The target is a hypervirulence associated protein TUDOR domain-containing protein from Pirellulales. Its site is a stretch of strand and loop rich in lysine and arginine, with backbone groups available for pairing with a binder strand.

Target sequence: MSNKYREGQQVKWKWGAGYGHGEVKSRFDRKVTRRIDGQEVTRDGSKENPAYYVTVEDANNVLKLGSELESDA

The starting design, a 75-residue minibinder: QQQNQQQRLQKILDNLGYQIAQQLGLLDDDDDFTIEIDDEDDEIADRMKDSMSLADKRAIARAWLAERRKRKAAA

Predicted starting complex, target first:
């Protein structure tokens, strides 16, 4: 419902024909660029639509805006 | 070599300062800056943040914000 999540919250996002799954680690209310496994990933985070660094089991972590995430309850 | 090391240290300090300032609610709506983070240095910033008292966090975040706002104003 909202585009805002808490640290430790389980989330999912569209990935190919299905969903990726992970856990929120960090929130960024500003534009952020993270170098993940040698690749730079940028999201324009804001208070209204924060960027989240999401930890993923057995895969690279991802950086996603709240609008790109869903709660994975 | 020395320039690259200085740039890496600045990124670590920006990661630390930003995380603390945001956590403590010190960011203003006018604080429109971009944060660059290398994931390999993320653990270093987290360990430094976790070792700090609340008073240390507040002092460092205020100093970092003052410096960062000067940097933005000069750009």
């Amino acid at each position: 419902m909202s585009n805002k999540y808490r640290e430790g919250q389980q989330v999912k996002w569209k990935w190919g024909a299905g969903y990726g799954h992970g856990e929120v680690k960090s929130r960024f209310d500003r534009k952020v660029t993270r170098r993940i496994d040698g690749q730079e990933v940028t999201r324009d985070g804001s208070k209204e639509n924060p960027a989240y660094y999401v930890t993923v089991e057995d895969a690279n972590n991802v950086l996603k805006l709240g609008s790109e995430l869903e709660s994975d309850a | 070599q020395q320039q690259n090391q200085q740039q890496r240290l600045q990124k670590i300090l920006d990661n630390l300062g930003y995380q603390i300032a945001q956590q403590l609610g010190l960011l203003d709506d006018d604080d429109d800056f971009t944060i660059e983070i290398d994931d390999e240095d993320d653990e270093i910033a987290d360990r430094m943040k976790d070792s700090m008292s609340l008073a240390d966090k507040r002092a460092i975040a205020r100093a970092w914000l003052a410096e960062r706002r000067k940097r933005k104003a000069a750009a």

Nothing here has been assayed, and every structure and every effect on binding is a computed prediction.

At the start, the binder's strand pairs through Ile35 and Ile37 with the backbone of target Lys31, Thr33 and Arg35. Its first helix and the following loop meet target Arg27 through Arg30, while acidic residues on its second helix face target Lys25 and Arg34. All mutations are in the binder.

With Q22N, I35P and D39E, the first candidate is predicted to bind far less readily than the start. Binder Gln22 hydrogen-bonds to the backbone of target Arg27 and Asp29, and binder Asp39 forms a salt bridge with target Arg34. No reliable pose emerges for the replacements. Proline lacks the amide hydrogen used in strand pairing, which makes I35P a plausible cause, though it is not tested alone.

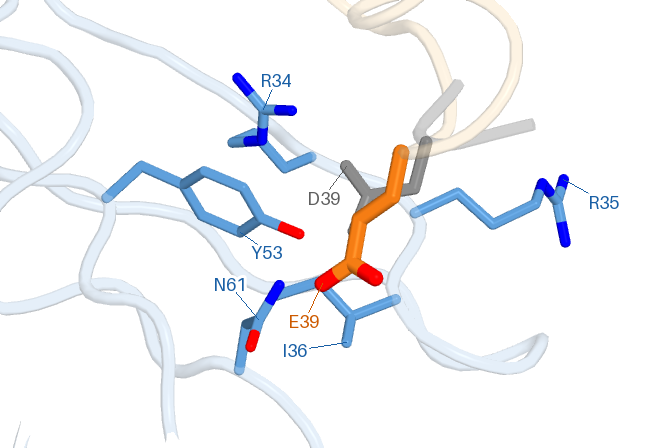
D39E overlaid on the earlier pose, with the old side chain gray, the new one orange, and target Arg34, Arg35 and Tyr53 blue. Each close-up shows one of several predicted models, with close polar atoms joined by dashes; the description keeps to bonds found in a majority of the models.

D31E, F33Y and T34I together are computed to be unfavorable. In the start, the backbone of binder Asp31 bonds to target Arg30, binder Thr34 rests against target Lys31, and binder Phe33 only grazes both. The candidate's placement is uncertain, so the contacts do not single out a cause.

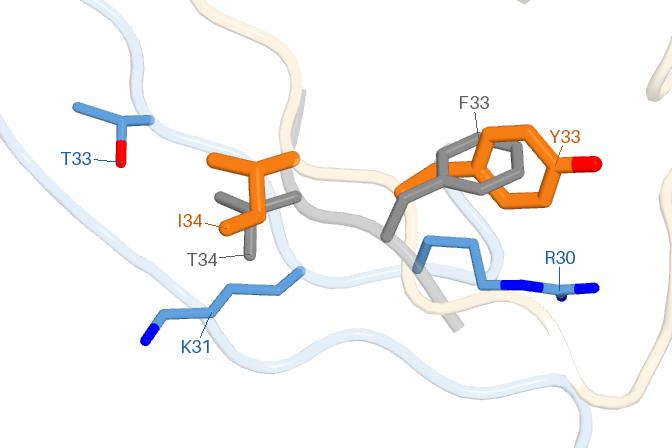
F33Y and T34I beside target Arg30, Lys31 and Thr33.

For D42E and D50G, both in the second helix, the call is that predicted binding is down. Binder Asp42 pairs with the charges of target Lys25 and Arg34, whereas binder Asp50 has no stable partner on the target. The new contacts cannot be read with confidence. Glycine may loosen the helix, which could matter even away from the interface.

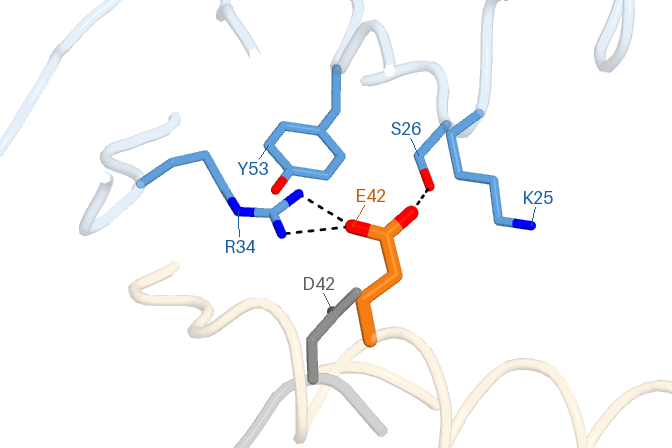
D42E near target Lys25, Ser26, Arg34 and Tyr53.

Carrying D38E and D42E, the binder is predicted to bind more readily, and this candidate replaces the start as the running best. Binder Glu38, in the loop after the strand, keeps the salt bridge to target Arg35. Binder Glu42 keeps target Arg34 but trades the bridge to target Lys25 for a hydrogen bond to Ser26. Binder Ile37 and Asp39 lose their backbone bonds to target Arg35, and the aspartate also leaves target Ile36. The extra reach of glutamate may outweigh those losses. The result also suggests that D50G is the liability in the previous candidate.

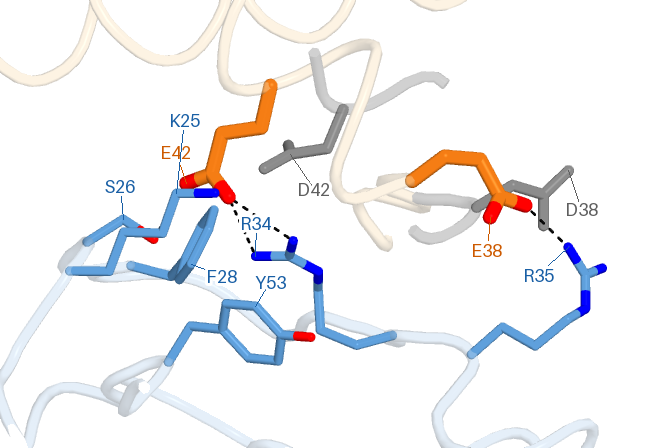
D42E and D38E with target Lys25, Ser26, Arg34 and Arg35.

D28E, E36S and L54E are modelled as favorable, and all three join the running best. Binder Glu28 bonds to target Arg30 through its backbone, as the aspartate does. Binder position 36 still only brushes target Thr33, and position 54, in the third helix, makes no lasting contact. Elsewhere, binder Gln19 gains a hydrogen bond to the backbone of target Arg27, and packing against target Phe28 passes from binder Ile37 to Ile35. A small shift in seating may explain the gain.

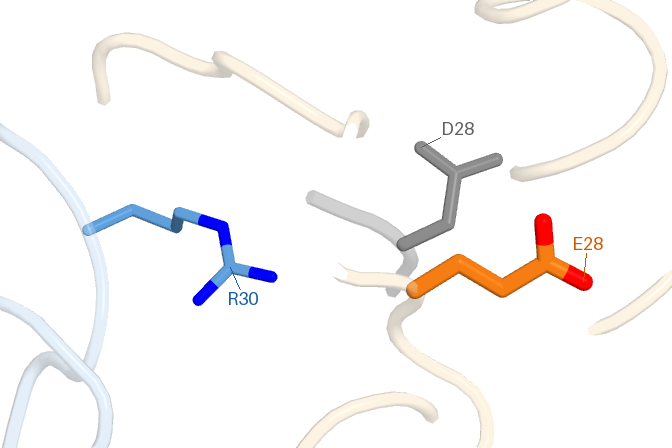
D28E next to target Arg30.

The prediction for S36E, D39E and E42D is that binding is sharply down. Two of these undo adopted mutations. The third lengthens binder Asp39, which bridges to target Arg34 and both packs against and hydrogen-bonds to target Tyr53. No dependable pose results. All the acidic groups at binder positions 39 and 42 survive, so side-chain length may matter there as well as charge.

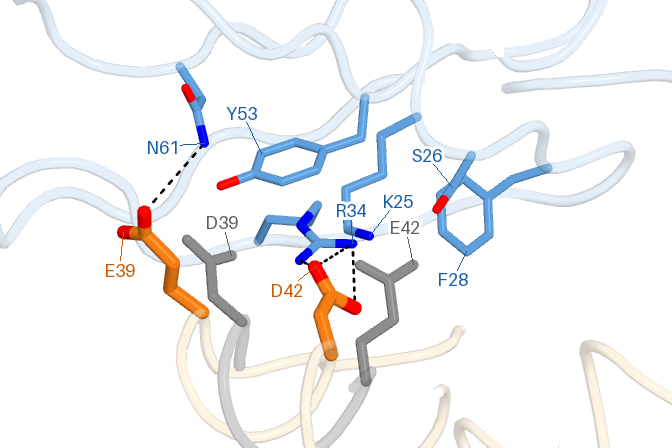
D39E and E42D among target Lys25, Ser26, Arg34 and Tyr53.

Given Q19E, Q22Y and D46N, the binder is expected to bind much less readily. Binder Gln19 and Gln22, on the first helix, hydrogen-bond to target backbone, and binder Asp46 forms a salt bridge with target Lys25. Glutamate lacks glutamine's donor group, tyrosine is bulkier, and asparagine is uncharged. Any of these could explain why the candidate finds no settled position.

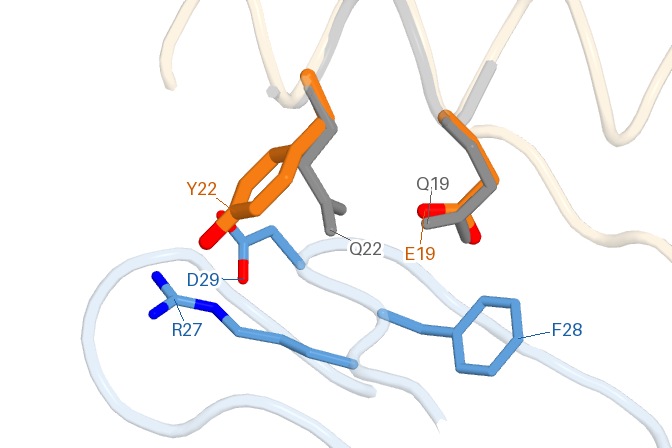
Q22Y and Q19E laid onto the earlier pose, beside target Arg27, Phe28 and Asp29.

T34V, D39N and E43Y come out as strongly unfavorable in the prediction, with no trustworthy pose. Binder Thr34 lies against target Lys31, and binder Glu43 hardly reaches target Lys25. Asparagine preserves roughly the shape of binder Asp39 but removes the charge facing target Arg34, a reasonable suspect among the three changes.

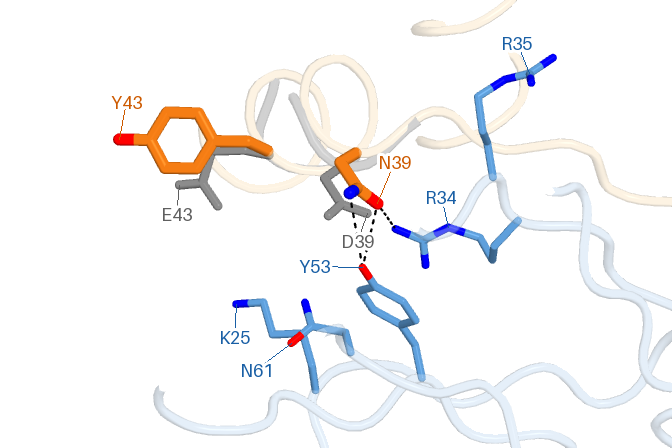
D39N and E43Y with target Lys25, Arg34 and Tyr53.

For D29Q and S36L, computed binding is far down. Binder Asp29 only skims target Arg30, as binder Ser36 does target Thr33, and the candidate cannot be placed reliably. Such light contacts do not explain so large a drop.

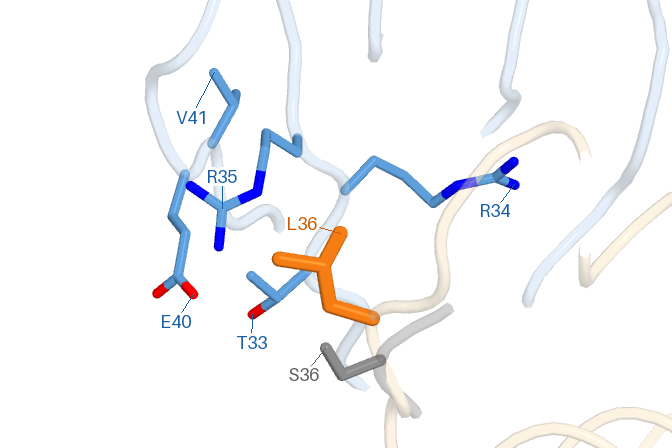
S36L superimposed on the earlier pose, near target Thr33, Arg34 and Arg35.

With D31E and D39E, the binder is predicted to engage the target far less readily, and its pose is unresolved. Binder Asp31 holds target Arg30 through backbone, which glutamate could also do, whereas binder Asp39 uses its side chain to meet target Arg34 and Tyr53. Every candidate with D39E fares badly, suggesting that the shorter acid fits this spot, although D31E also appears in an earlier loss.

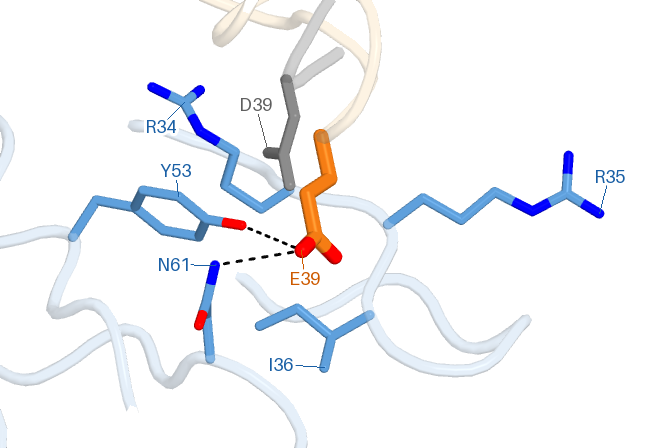
D39E beside target Arg34, Arg35, Tyr53 and Asn61.

L27I, F33W and E42D are computed to be highly unfavorable, leaving no clear binding mode. Binder Leu27 leans on target Arg30 from the loop, and isoleucine moves its branch point, while tryptophan adds bulk at binder Phe33. Shortening binder Glu42 may again cost its hydrogen bond to target Ser26.

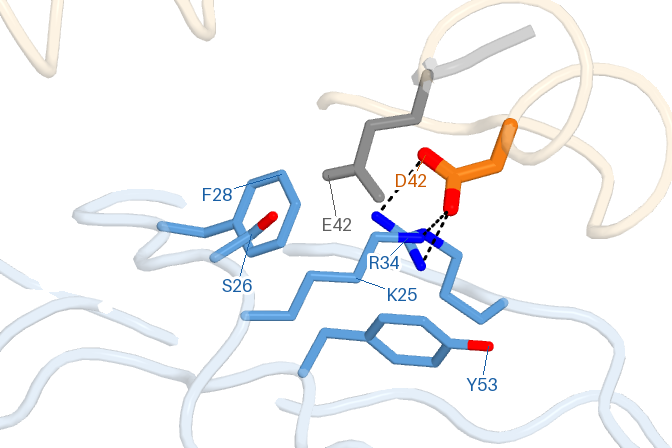
E42D facing target Lys25, Ser26 and Arg34.

The call for K49R, I60V and K70A is that predicted binding is up, and the running best takes all three. Binder Arg49, on the second helix, just reaches target Glu7, where the lysine has no steady contact. Binder Val60 and Ala70, in the third helix, remain out of lasting contact with the target. A weak charge attraction or an effect on the binder's own fold is possible, but the contacts explain little.

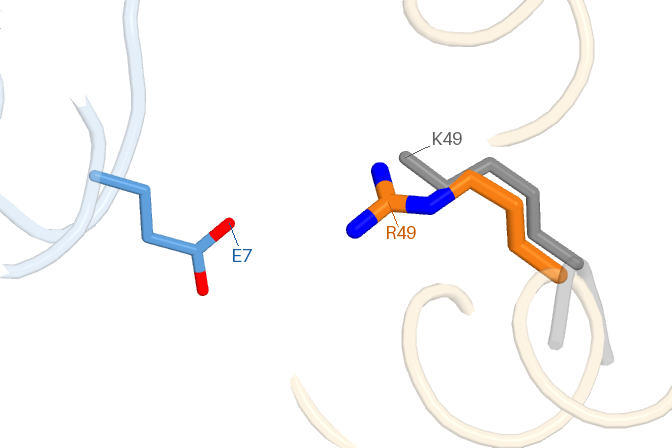
K49R and target Glu7.

Bearing Y18W, Q22N and L27E, the binder is expected to bind far less readily. Binder Tyr18 packs against target Phe28 and Arg30 and hydrogen-bonds to the backbone of target Asp29 and Arg30, with binder Gln22 and Leu27 gripping the same loop. Tryptophan has no hydroxyl, asparagine has less reach, and glutamate puts a charge in place of a nonpolar contact. Disruption of this cluster may be why no convincing pose remains.

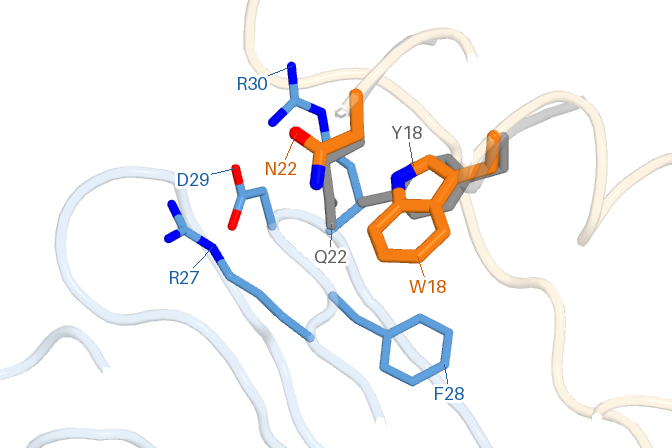
Y18W and Q22N overlaid on the earlier pose, with target Arg27 through Arg30.

I35A and I37L, both in the strand, are modelled as very unfavorable, with an uncertain pose. Besides their backbone bonds, binder Ile35 packs against target Phe28 and binder Ile37 against target Arg34. Alanine removes nonpolar surface, and both replacements lack the beta-branching that favors a strand, so packing and pairing may suffer together.

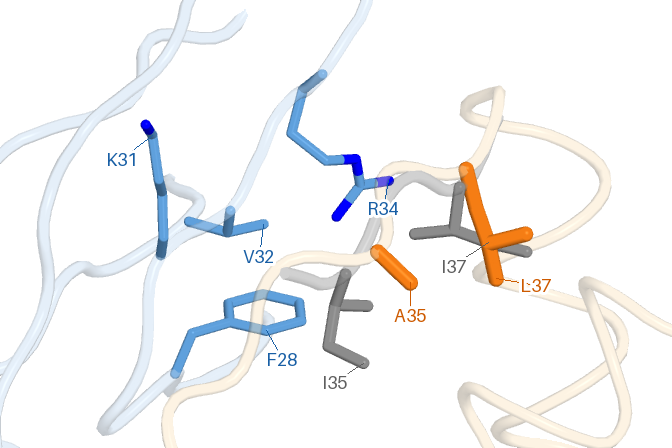
I35A and I37L laid onto the earlier pose, beside target Phe28, Lys31, Val32 and Arg34.

For Q19T, S36T and E38D, predicted binding is steeply down, and the new contacts are undetermined. Threonine may be too short to reach the backbone of target Arg27 as binder Gln19 does. Binder Glu38 now lies along target Arg35 as well as pairing with its charge. Aspartate makes that salt bridge in the start, but may offer less packing.

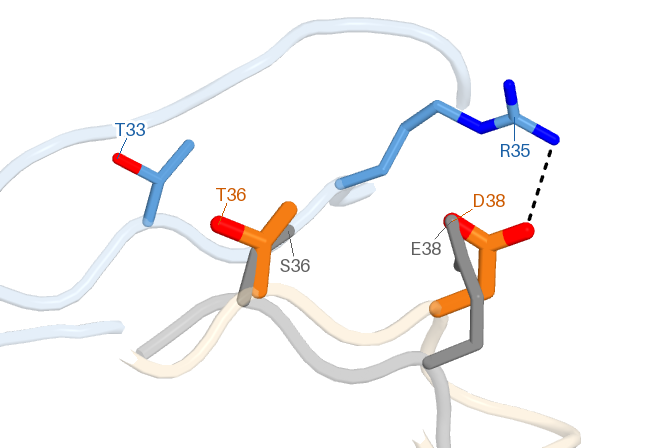
E38D and S36T near target Thr33 and Arg35.

With D29S, E38Q and D46E, the binder is computed to bind much less readily and has no well-defined pose. The first two remove negative charge near target Arg30 and Arg35, and the third lengthens the acid paired with target Lys25. Weaker charge matching to this basic site is a plausible reading.

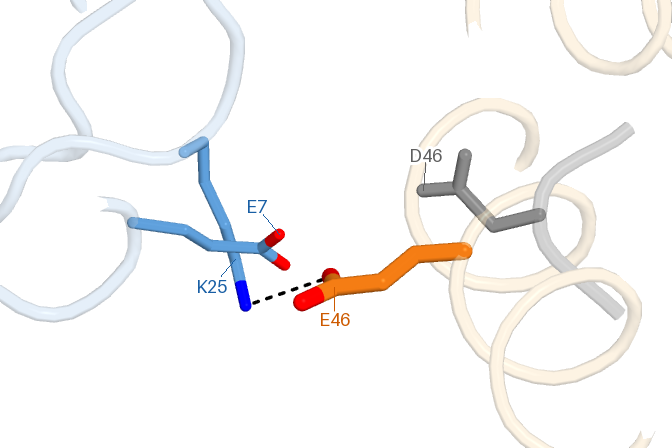
D46E with target Glu7 and Lys25.

Y18Q, D29Q and E42L are predicted to be strongly unfavorable, and the candidate cannot be positioned with confidence. The ring of binder Tyr18 is gone. Leucine might still lie against target Lys25, as binder Glu42 now does, but its side chain cannot hydrogen-bond to target Ser26 or bridge to Arg34. Either loss could contribute.

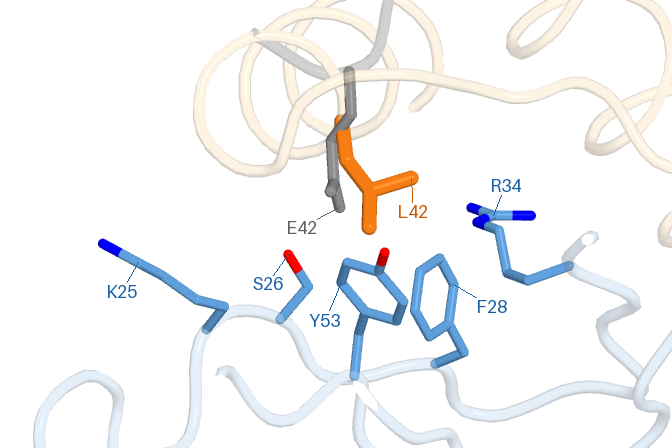
E42L among target Lys25, Ser26, Phe28 and Arg34.

For F33E and S36A, the computed call is a large fall in binding, without a reliable pose. Binder Phe33 and Ser36 touch the target only lightly, so the contacts offer no explanation. The phenyl ring may instead support the binder's own fold.

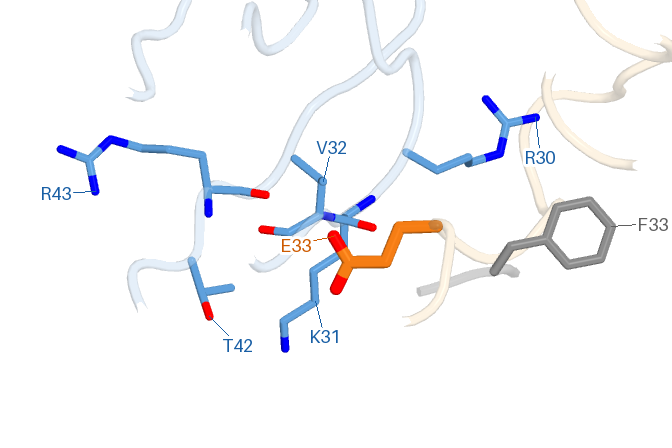
F33E superimposed on the earlier pose, near target Arg30, Lys31 and Val32.

Carrying N15F, F33D and E38D, the binder is predicted to bind far less readily, and its placement is again unclear. Binder Asn15 only grazes target Phe28, while binder Glu38 engages target Arg35 directly. An acid in place of binder Phe33 and a shortened Glu38 both echo earlier losses, but their effects cannot be separated.

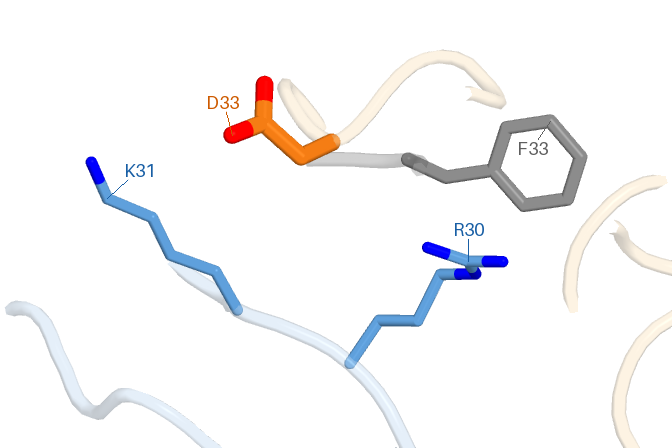
F33D beside target Arg30 and Lys31.

The best design overall is the candidate that adds K49R, I60V and K70A to D28E, E36S, D38E, D42E and L54E. It is predicted to bind far better than the start, and its interface is modelled with confidence.

Final sequence: QQQNQQQRLQKILDNLGYQIAQQLGLLEDDDDFTISIEDEDEEIADRMRDSMSEADKRAVARAWLAERRARKAAA

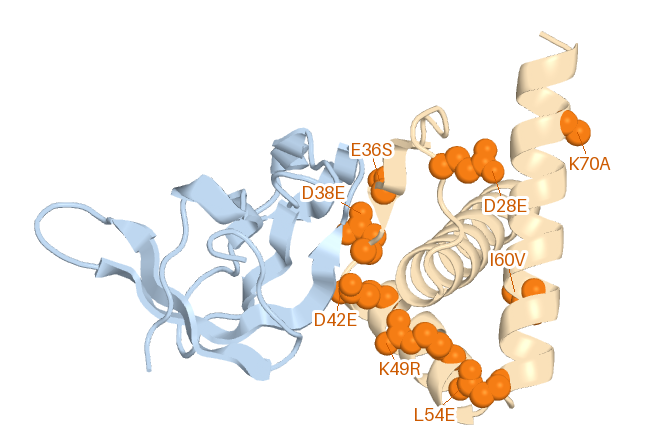
The whole final complex, with the target pale blue, the binder pale orange, and side chains that differ from the start as orange spheres.

The predictions favor a binder that pairs a strand with the target's backbone and secures it at both ends. In the strand, they favor beta-branched, nonpolar side chains at binder positions 35 and 37, against target Phe28 and Arg34, with binder Thr34 on target Lys31. At one end, binder Tyr18 supplies a ring and a hydroxyl, Gln19 and Gln22 supply long amides that reach target backbone, and Leu27 and the loop backbone at positions 28 and 31 hold target Arg30.

At the other end, the predictions favor acids of particular lengths: glutamate at binder position 38 for target Arg35, aspartate at 39 for target Arg34 and Tyr53, glutamate at 42 for target Ser26 and Arg34, and aspartate at 46 for target Lys25. They disfavor neutralizing or resizing those acids, replacing binder Phe33 despite its light contact, and putting proline in the strand or glycine in the second helix. Because every candidate combines mutations, each preference at a single position remains an inference.